Researcher: How does an antibody grip a surface where exposed hydrocarbon sits among acidic and basic side chains? That is the problem on this bacterial stress-response A/B barrel domain-containing protein.

The target: MIKHVVVIKFKKDTGKNGIDKLEKKLGALPEQIAEIIKYEFGCDVLRSERSYDFTIVSVFDSLETLSKYIIHPKHQEVAGLIKEMSDSTIVVDFES

The starting Fv: VH: EVQLQQPGPVLVKPGASVRMSCKASGYTFKNLIFNWVKQSHGKSLEWIGIIISDNGMIKYNQKFKGKATLTVDTSSSTAYMELNSLTSEDSAVYYCTRETFPQGTTPVMQYWGQGTSVTVSS VL: DVVLTQTPLSLPVNIGDQASISCKSTKSFLYEKGKRLLDWYLQKPGQSPQLLIYLASKRASGVPDRFSGSGSGTDFTLKISRVEAEDLGVYYCFQRRSPHTFGSGTKLEIK

Modeller: It has to cover the nonpolar patches while giving nearby charges and backbone groups suitable partners. All structures and outcomes here are computed, and none has been tested experimentally. Numbering is sequential along each chain, and residues without a heavy-chain or light-chain label belong to the target.

Researcher: What does heavy-chain p.Phe101Trp do to the starting design?

Modeller: It is predicted to be harmless, with no real gain. Either ring at this CDR-H3 position rests against Ile71, His72 and Pro73, so the larger indole finds no additional partner. The starting design remains the current lead.

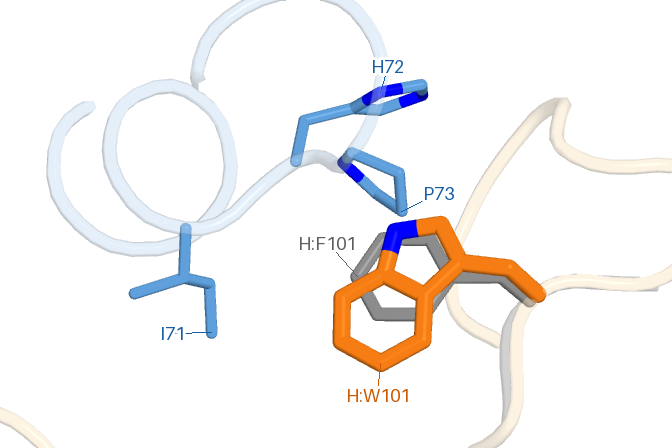
Heavy-chain p.Phe101Trp beside Ile71, His72 and Pro73, with the old side chain gray, the new one orange and target residues blue. Each close-up shows one of several predicted models, with close polar atoms joined by dashes; only those that persist from model to model count as bonds in the text.

Researcher: And heavy-chain p.Ile33Val with light-chain p.Lys33Met?

Modeller: The pair is computed to be unfavorable and is dropped. The shorter valine in CDR-H1 only grazes Ile71, which isoleucine covers. Methionine in CDR-L1 improves contact with Pro30, but light-chain Lys35 loses its hydrogen bond to the Ile36 backbone. Either loss could matter.

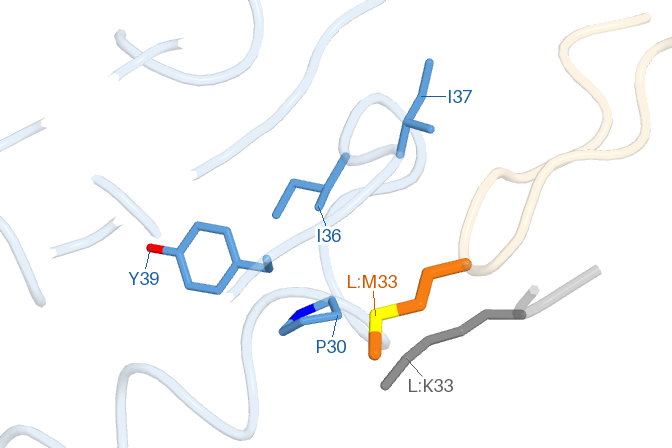
Light-chain p.Lys33Met with Pro30, Ile36, Ile37 and Tyr39.

Researcher: How does heavy-chain p.Asn55Arg fare?

Modeller: This candidate is more likely to bind, by the model, and becomes the current lead. In CDR-H2, asparagine hydrogen-bonds to Ser67, whereas arginine lies along Ser67, Ile70 and Ile71. Its long hydrocarbon stem probably suits this helical surface, outweighing both the lost bond and the contact that heavy-chain Asp54 gives up with Ile71.

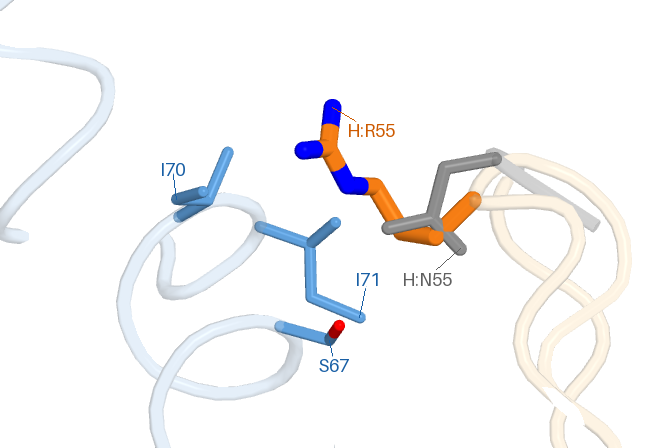
Heavy-chain p.Asn55Arg with Ser67, Ile70 and Ile71.

Researcher: What about light-chain p.Lys33Arg?

Modeller: It is predicted to be neutral, so lysine stays. Lysine merely brushes Pro30, and arginine extends that faint contact to Ile36, Ile37 and Lys38 without settling against any of them.

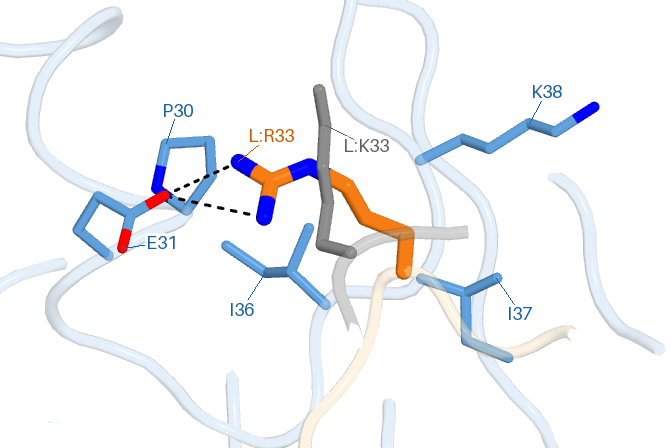
Light-chain p.Lys33Arg with Pro30, Glu31, Ile36, Ile37 and Lys38, the old binder overlaid on the new pose.

Researcher: Does heavy-chain p.Ile50Val change anything?

Modeller: It is computed to be harmless but no better, and is not kept. Both CDR-H2 side chains meet Glu64. Elsewhere, heavy-chain Asp54 and Pro107 gain contacts with Ile71 and Glu35 respectively, while heavy-chain Arg55 leaves Ser67 and Ile71, and heavy-chain Glu99 approaches the like-charged Glu64. These shifts may cancel.

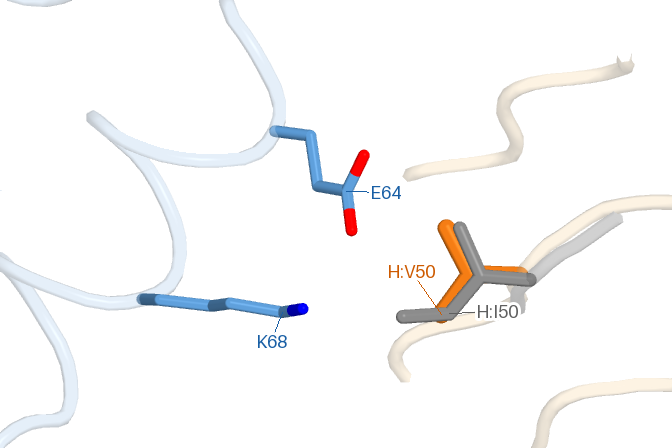
Heavy-chain p.Ile50Val with Glu64 and Lys68.

Researcher: And heavy-chain p.Phe29Tyr?

Modeller: The candidate is about as likely to bind, by the model, so the current lead stands. Neither ring in CDR-H1 makes lasting contact with the target. A salt bridge appears elsewhere, between light-chain Lys33 and Glu31, without evident benefit.

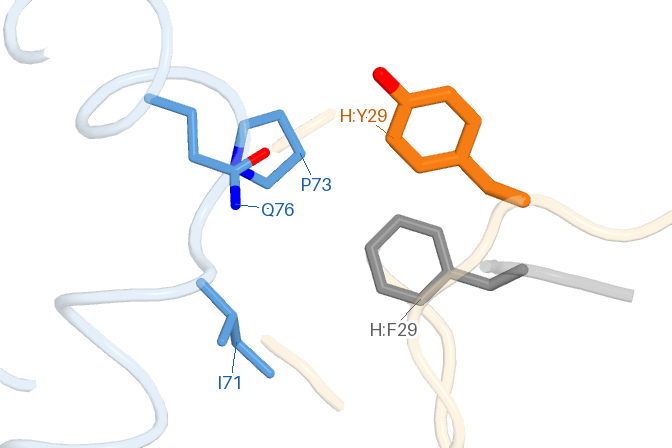
Heavy-chain p.Phe29Tyr with Ile71, Pro73 and Gln76.

Researcher: What happens with heavy-chain p.Phe101Ser?

Modeller: That substitution is predicted to be harmful, and phenylalanine stays. Its ring covers His72 and Pro73 in the current lead, while serine holds on to nothing. Since tryptophan is tolerated, this position seems to need a broad nonpolar face.

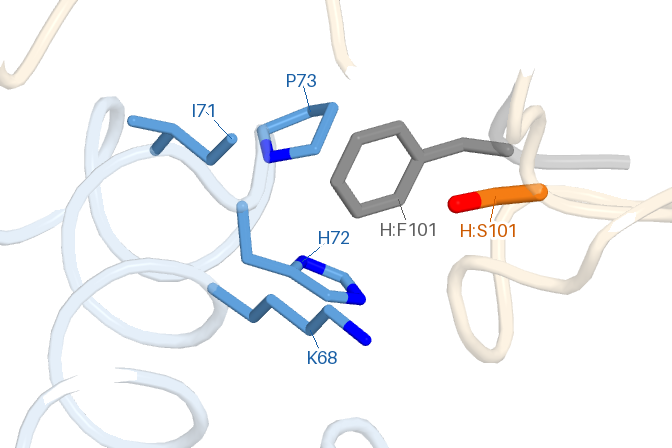
Heavy-chain p.Phe101Ser with Lys68, Ile71, His72 and Pro73.

Researcher: How about heavy-chain p.Pro107Glu?

Modeller: It is computed to be unfavorable and is set aside. Like proline, glutamate in CDR-H3 leans on Lys68, but it forms no salt bridge there. The contacts leave the decline unexplained, though an unpaired carboxylate near Glu35 could be costly.

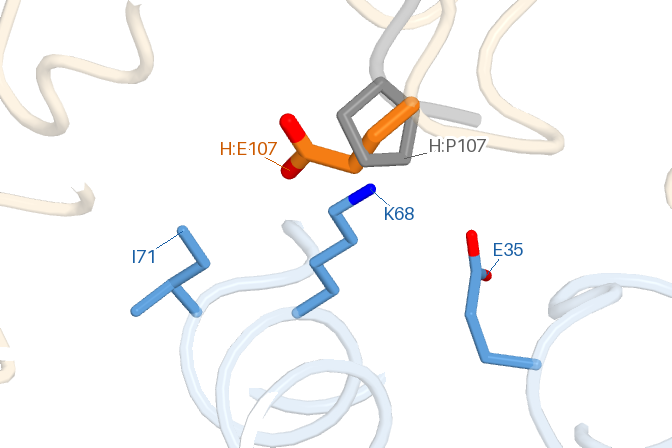
Heavy-chain p.Pro107Glu with Glu35, Lys68 and Ile71.

Researcher: What comes of light-chain p.Tyr31Trp?

Modeller: It is predicted to be neither helpful nor harmful, and tyrosine remains. Tryptophan preserves the CDR-L1 contact with Ile37 but loses tyrosine's hydrogen bond to Asp61, suggesting that this bond is dispensable.

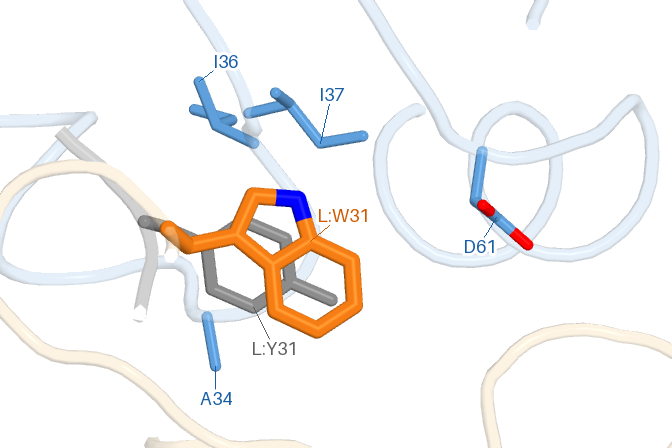
Light-chain p.Tyr31Trp with Ala34, Ile36, Ile37 and Asp61.

Researcher: And heavy-chain p.Ser53Pro together with heavy-chain p.Pro107Ala?

Modeller: The combination is computed to be favorable, and both join the current lead. Alanine keeps the Lys68 contact and adds a backbone hydrogen bond to Glu35, plausibly through the amide hydrogen that proline lacks. Heavy-chain position 53 has no persistent target contact either way, though proline might stiffen CDR-H2. Neither substitution can be credited alone.

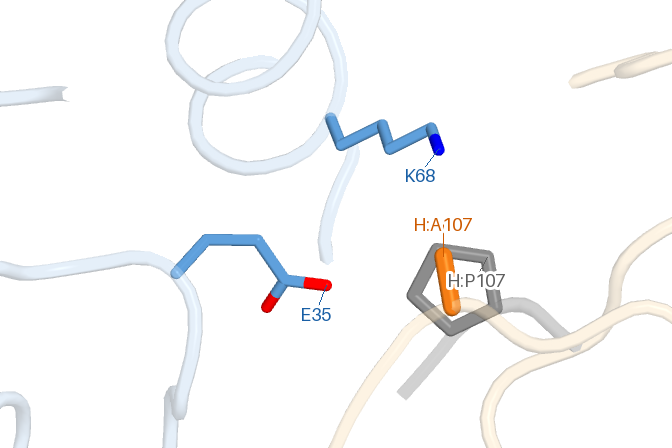
Heavy-chain p.Pro107Ala with Glu35 and Lys68.

Researcher: What does heavy-chain p.Phe101Trp do in this background?

Modeller: Again it is predicted to be harmless, without an advantage. Tryptophan adds Ile71 to the His72 and Pro73 contacts, but phenylalanine apparently covers enough already and is retained.

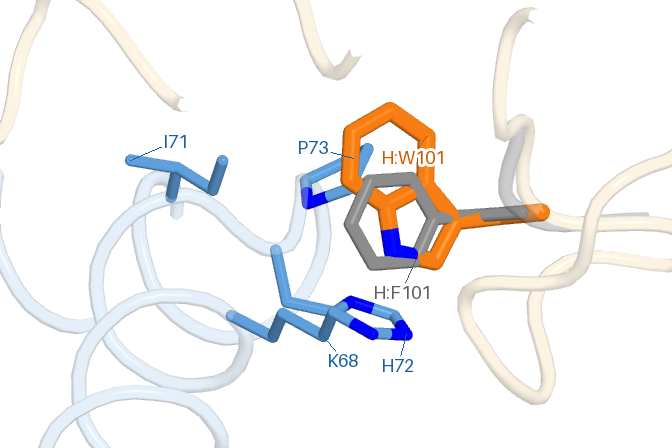
Heavy-chain p.Phe101Trp with Lys68, Ile71, His72 and Pro73.

Researcher: How do heavy-chain p.Arg55Tyr and light-chain p.Tyr31Met fare together?

Modeller: This candidate is less likely to bind, by the model, and is discarded. The new tyrosine keeps arginine's contacts with Ile70 and Ile71 but misses Ser67. The replaced light-chain tyrosine touches Met1 in the current lead, whereas methionine finds no stable partner. Coverage shrinks in both places, so the cause is ambiguous.

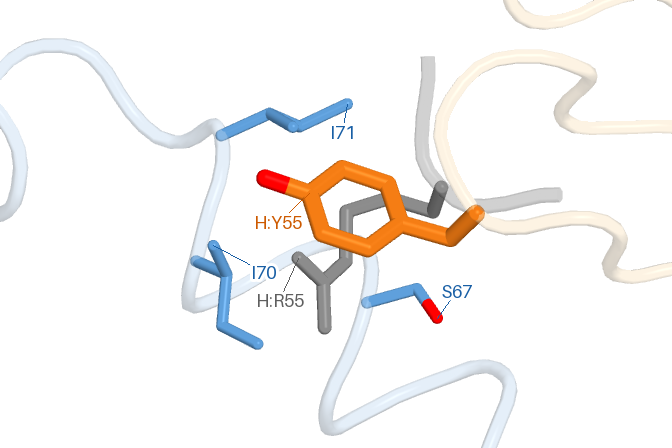
Heavy-chain p.Arg55Tyr with Ser67, Ile70 and Ile71.

Researcher: What about heavy-chain p.Gly104Ala with heavy-chain p.Thr106Gly?

Modeller: Together they are predicted to be harmful, and neither is kept. Alanine meets Lys74 but loses glycine's backbone hydrogen bond to His72, while removing threonine breaks a hydrogen bond to Glu35. Heavy-chain Asn31 gains a bond to the Ile71 backbone, and light-chain Lys35 stops pressing on Ile36. The loss of two polar anchors in CDR-H3 probably dominates.

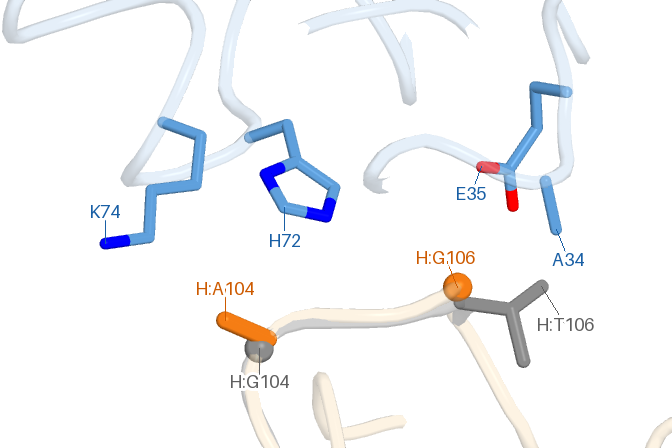
Heavy-chain p.Gly104Ala and p.Thr106Gly with Ala34, Glu35, His72 and Lys74.

Researcher: And heavy-chain p.Ala107Ser with light-chain p.Leu55Pro?

Modeller: The pairing is computed to be unfavorable, leaving the current lead unchanged. Serine keeps alanine's Glu35 backbone bond and Lys68 contact. Proline in CDR-L2, however, loses leucine's nonpolar contact with Ala34. That is the likelier cause, although the two effects are not separated.

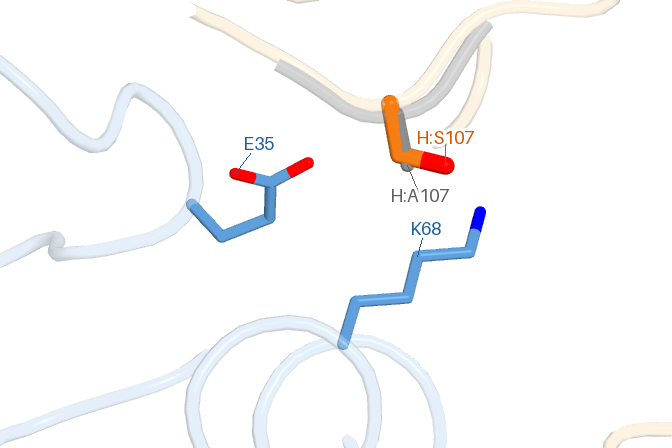
Heavy-chain p.Ala107Ser with Glu35 and Lys68.

Researcher: What follows from heavy-chain p.Met57Gln with light-chain p.Lys35Tyr?

Modeller: The candidate is far less likely to bind, by the model, and is rejected. Glutamine in CDR-H2 trades methionine's Glu64 contact for Leu63 and Ser67. In CDR-L1, lysine lies against Ile36 and hydrogen-bonds to the Pro30 and Ile36 backbones. Tyrosine instead touches Ala34 and bonds to the Glu31 backbone. Its lone hydroxyl may be a poor replacement for an ammonium group serving two carbonyls.

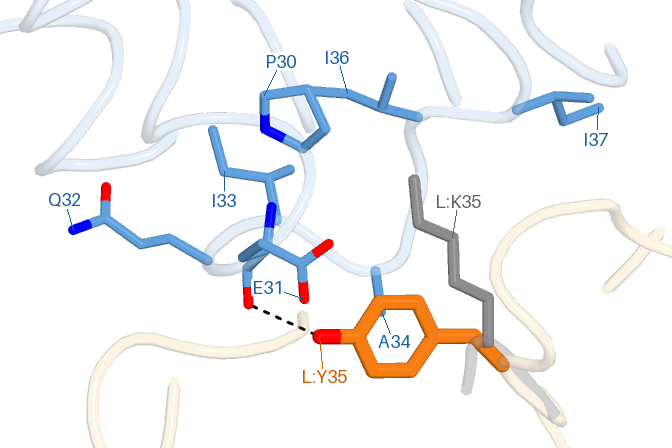
Light-chain p.Lys35Tyr with the target stretch from Pro30 to Ala34, plus Ile36 and Ile37.

Researcher: How about light-chain p.Lys35Ser with light-chain p.His100Tyr?

Modeller: These are predicted to be very harmful and are not carried forward. Serine touches Ala34 but makes neither of lysine's backbone bonds. In CDR-L3, tyrosine still contacts Glu64 but hydrogen-bonds to Lys68, giving up histidine's bond to Glu64, and heavy-chain Ile50 also leaves Glu64. Both steep declines involve replacing light-chain Lys35, which implicates it without isolating it.

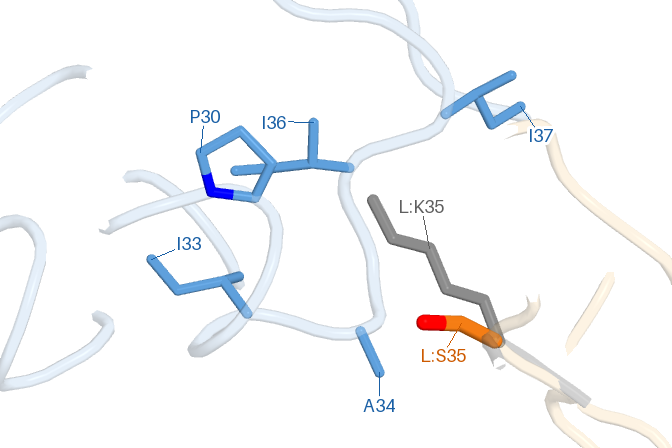
Light-chain p.Lys35Ser with Pro30, Ile33, Ala34, Ile36 and Ile37.

Researcher: What does light-chain p.Lys33Arg do in the current lead?

Modeller: It is computed to be neutral here too, so lysine stays. Lysine has no consistent partner, while arginine rests on Pro30 and hydrogen-bonds to its backbone. Light-chain Lys35 already bonds there in the current lead, so another donor may add little.

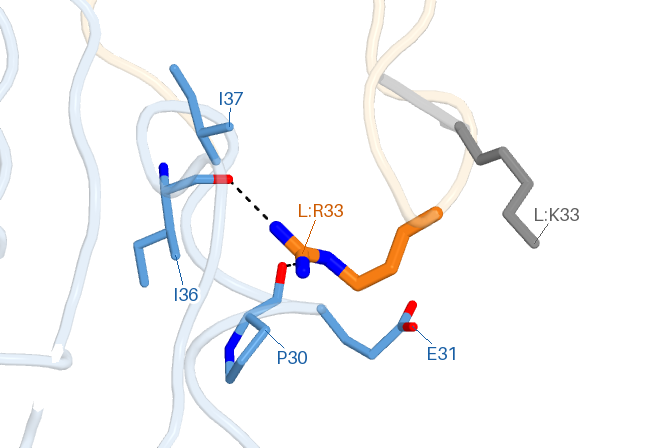
Light-chain p.Lys33Arg with Pro30, Glu31, Ile36 and Ile37.

Researcher: And heavy-chain p.Met57Tyr?

Modeller: It is predicted to be helpful and enters the current lead. Methionine contacts only Glu64, while tyrosine spans Leu63 and Glu64. The earlier glutamine also reaches Leu63 but abandons Glu64, so the benefit may come from a ring broad enough to cover both.

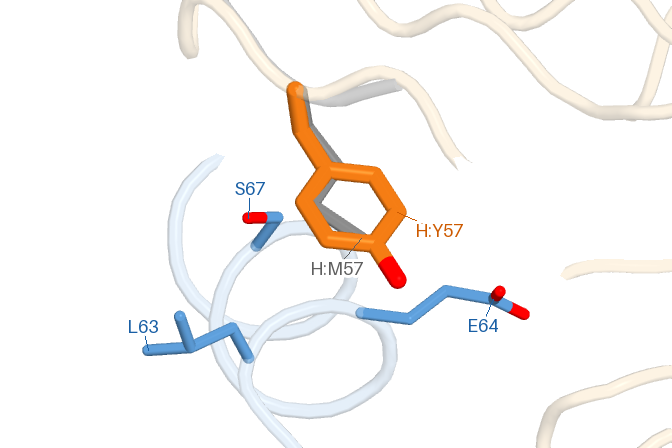
Heavy-chain p.Met57Tyr with Leu63, Glu64 and Ser67.

Researcher: Which design is best overall?

Modeller: The one carrying heavy-chain p.Ser53Pro, p.Asn55Arg, p.Met57Tyr and p.Pro107Ala, with the light chain unchanged. It is much more likely to bind than the start, by the model, although confidence in its interface is moderate.

Its sequences: VH: EVQLQQPGPVLVKPGASVRMSCKASGYTFKNLIFNWVKQSHGKSLEWIGIIIPDRGYIKYNQKFKGKATLTVDTSSSTAYMELNSLTSEDSAVYYCTRETFPQGTTAVMQYWGQGTSVTVSS VL: DVVLTQTPLSLPVNIGDQASISCKSTKSFLYEKGKRLLDWYLQKPGQSPQLLIYLASKRASGVPDRFSGSGSGTDFTLKISRVEAEDLGVYYCFQRRSPHTFGSGTKLEIK

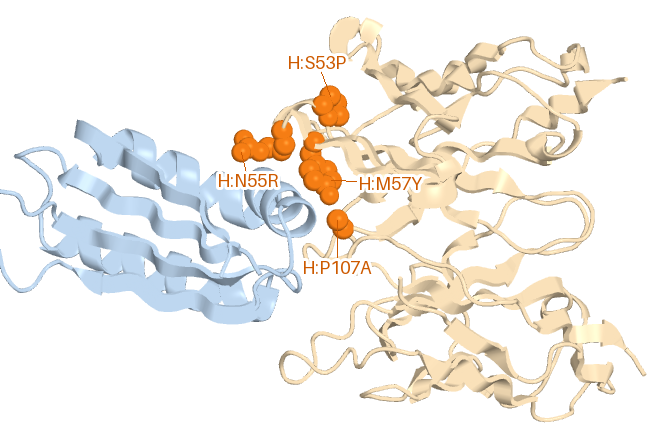
The whole final complex, with the target pale blue, the binder pale orange and side chains differing from the start as orange spheres.

Researcher: What does this target want from a binder?

Modeller: The predictions favor broad side chains over the target surface from Leu63 to Pro73: tyrosine at heavy-chain 57, arginine at heavy-chain 55 and an aromatic ring at heavy-chain 101, supported by heavy-chain Ile33. Near Ala34, they favor keeping light-chain Leu55.

They also favor well-placed polar groups. Heavy-chain Gly104 bonds to His72, while heavy-chain Thr106 and the backbone of a small residue at heavy-chain 107 bond to Glu35. Light-chain Lys35 serves the Pro30 and Ile36 backbones, and light-chain His100 serves Glu64. Several of these preferences rest on paired substitutions and are less certain. The best design also retains salt bridges from light-chain Arg96 to Glu35, light-chain Arg97 to Asp61 and heavy-chain Glu99 to Lys68, though no candidate tests them.

The predictions argue against serine at heavy-chain 101, glutamate at heavy-chain 107 and probably replacing light-chain Lys35. Larger rings at heavy-chain 101 or light-chain 31, and arginine at light-chain 33, bring no computed gain.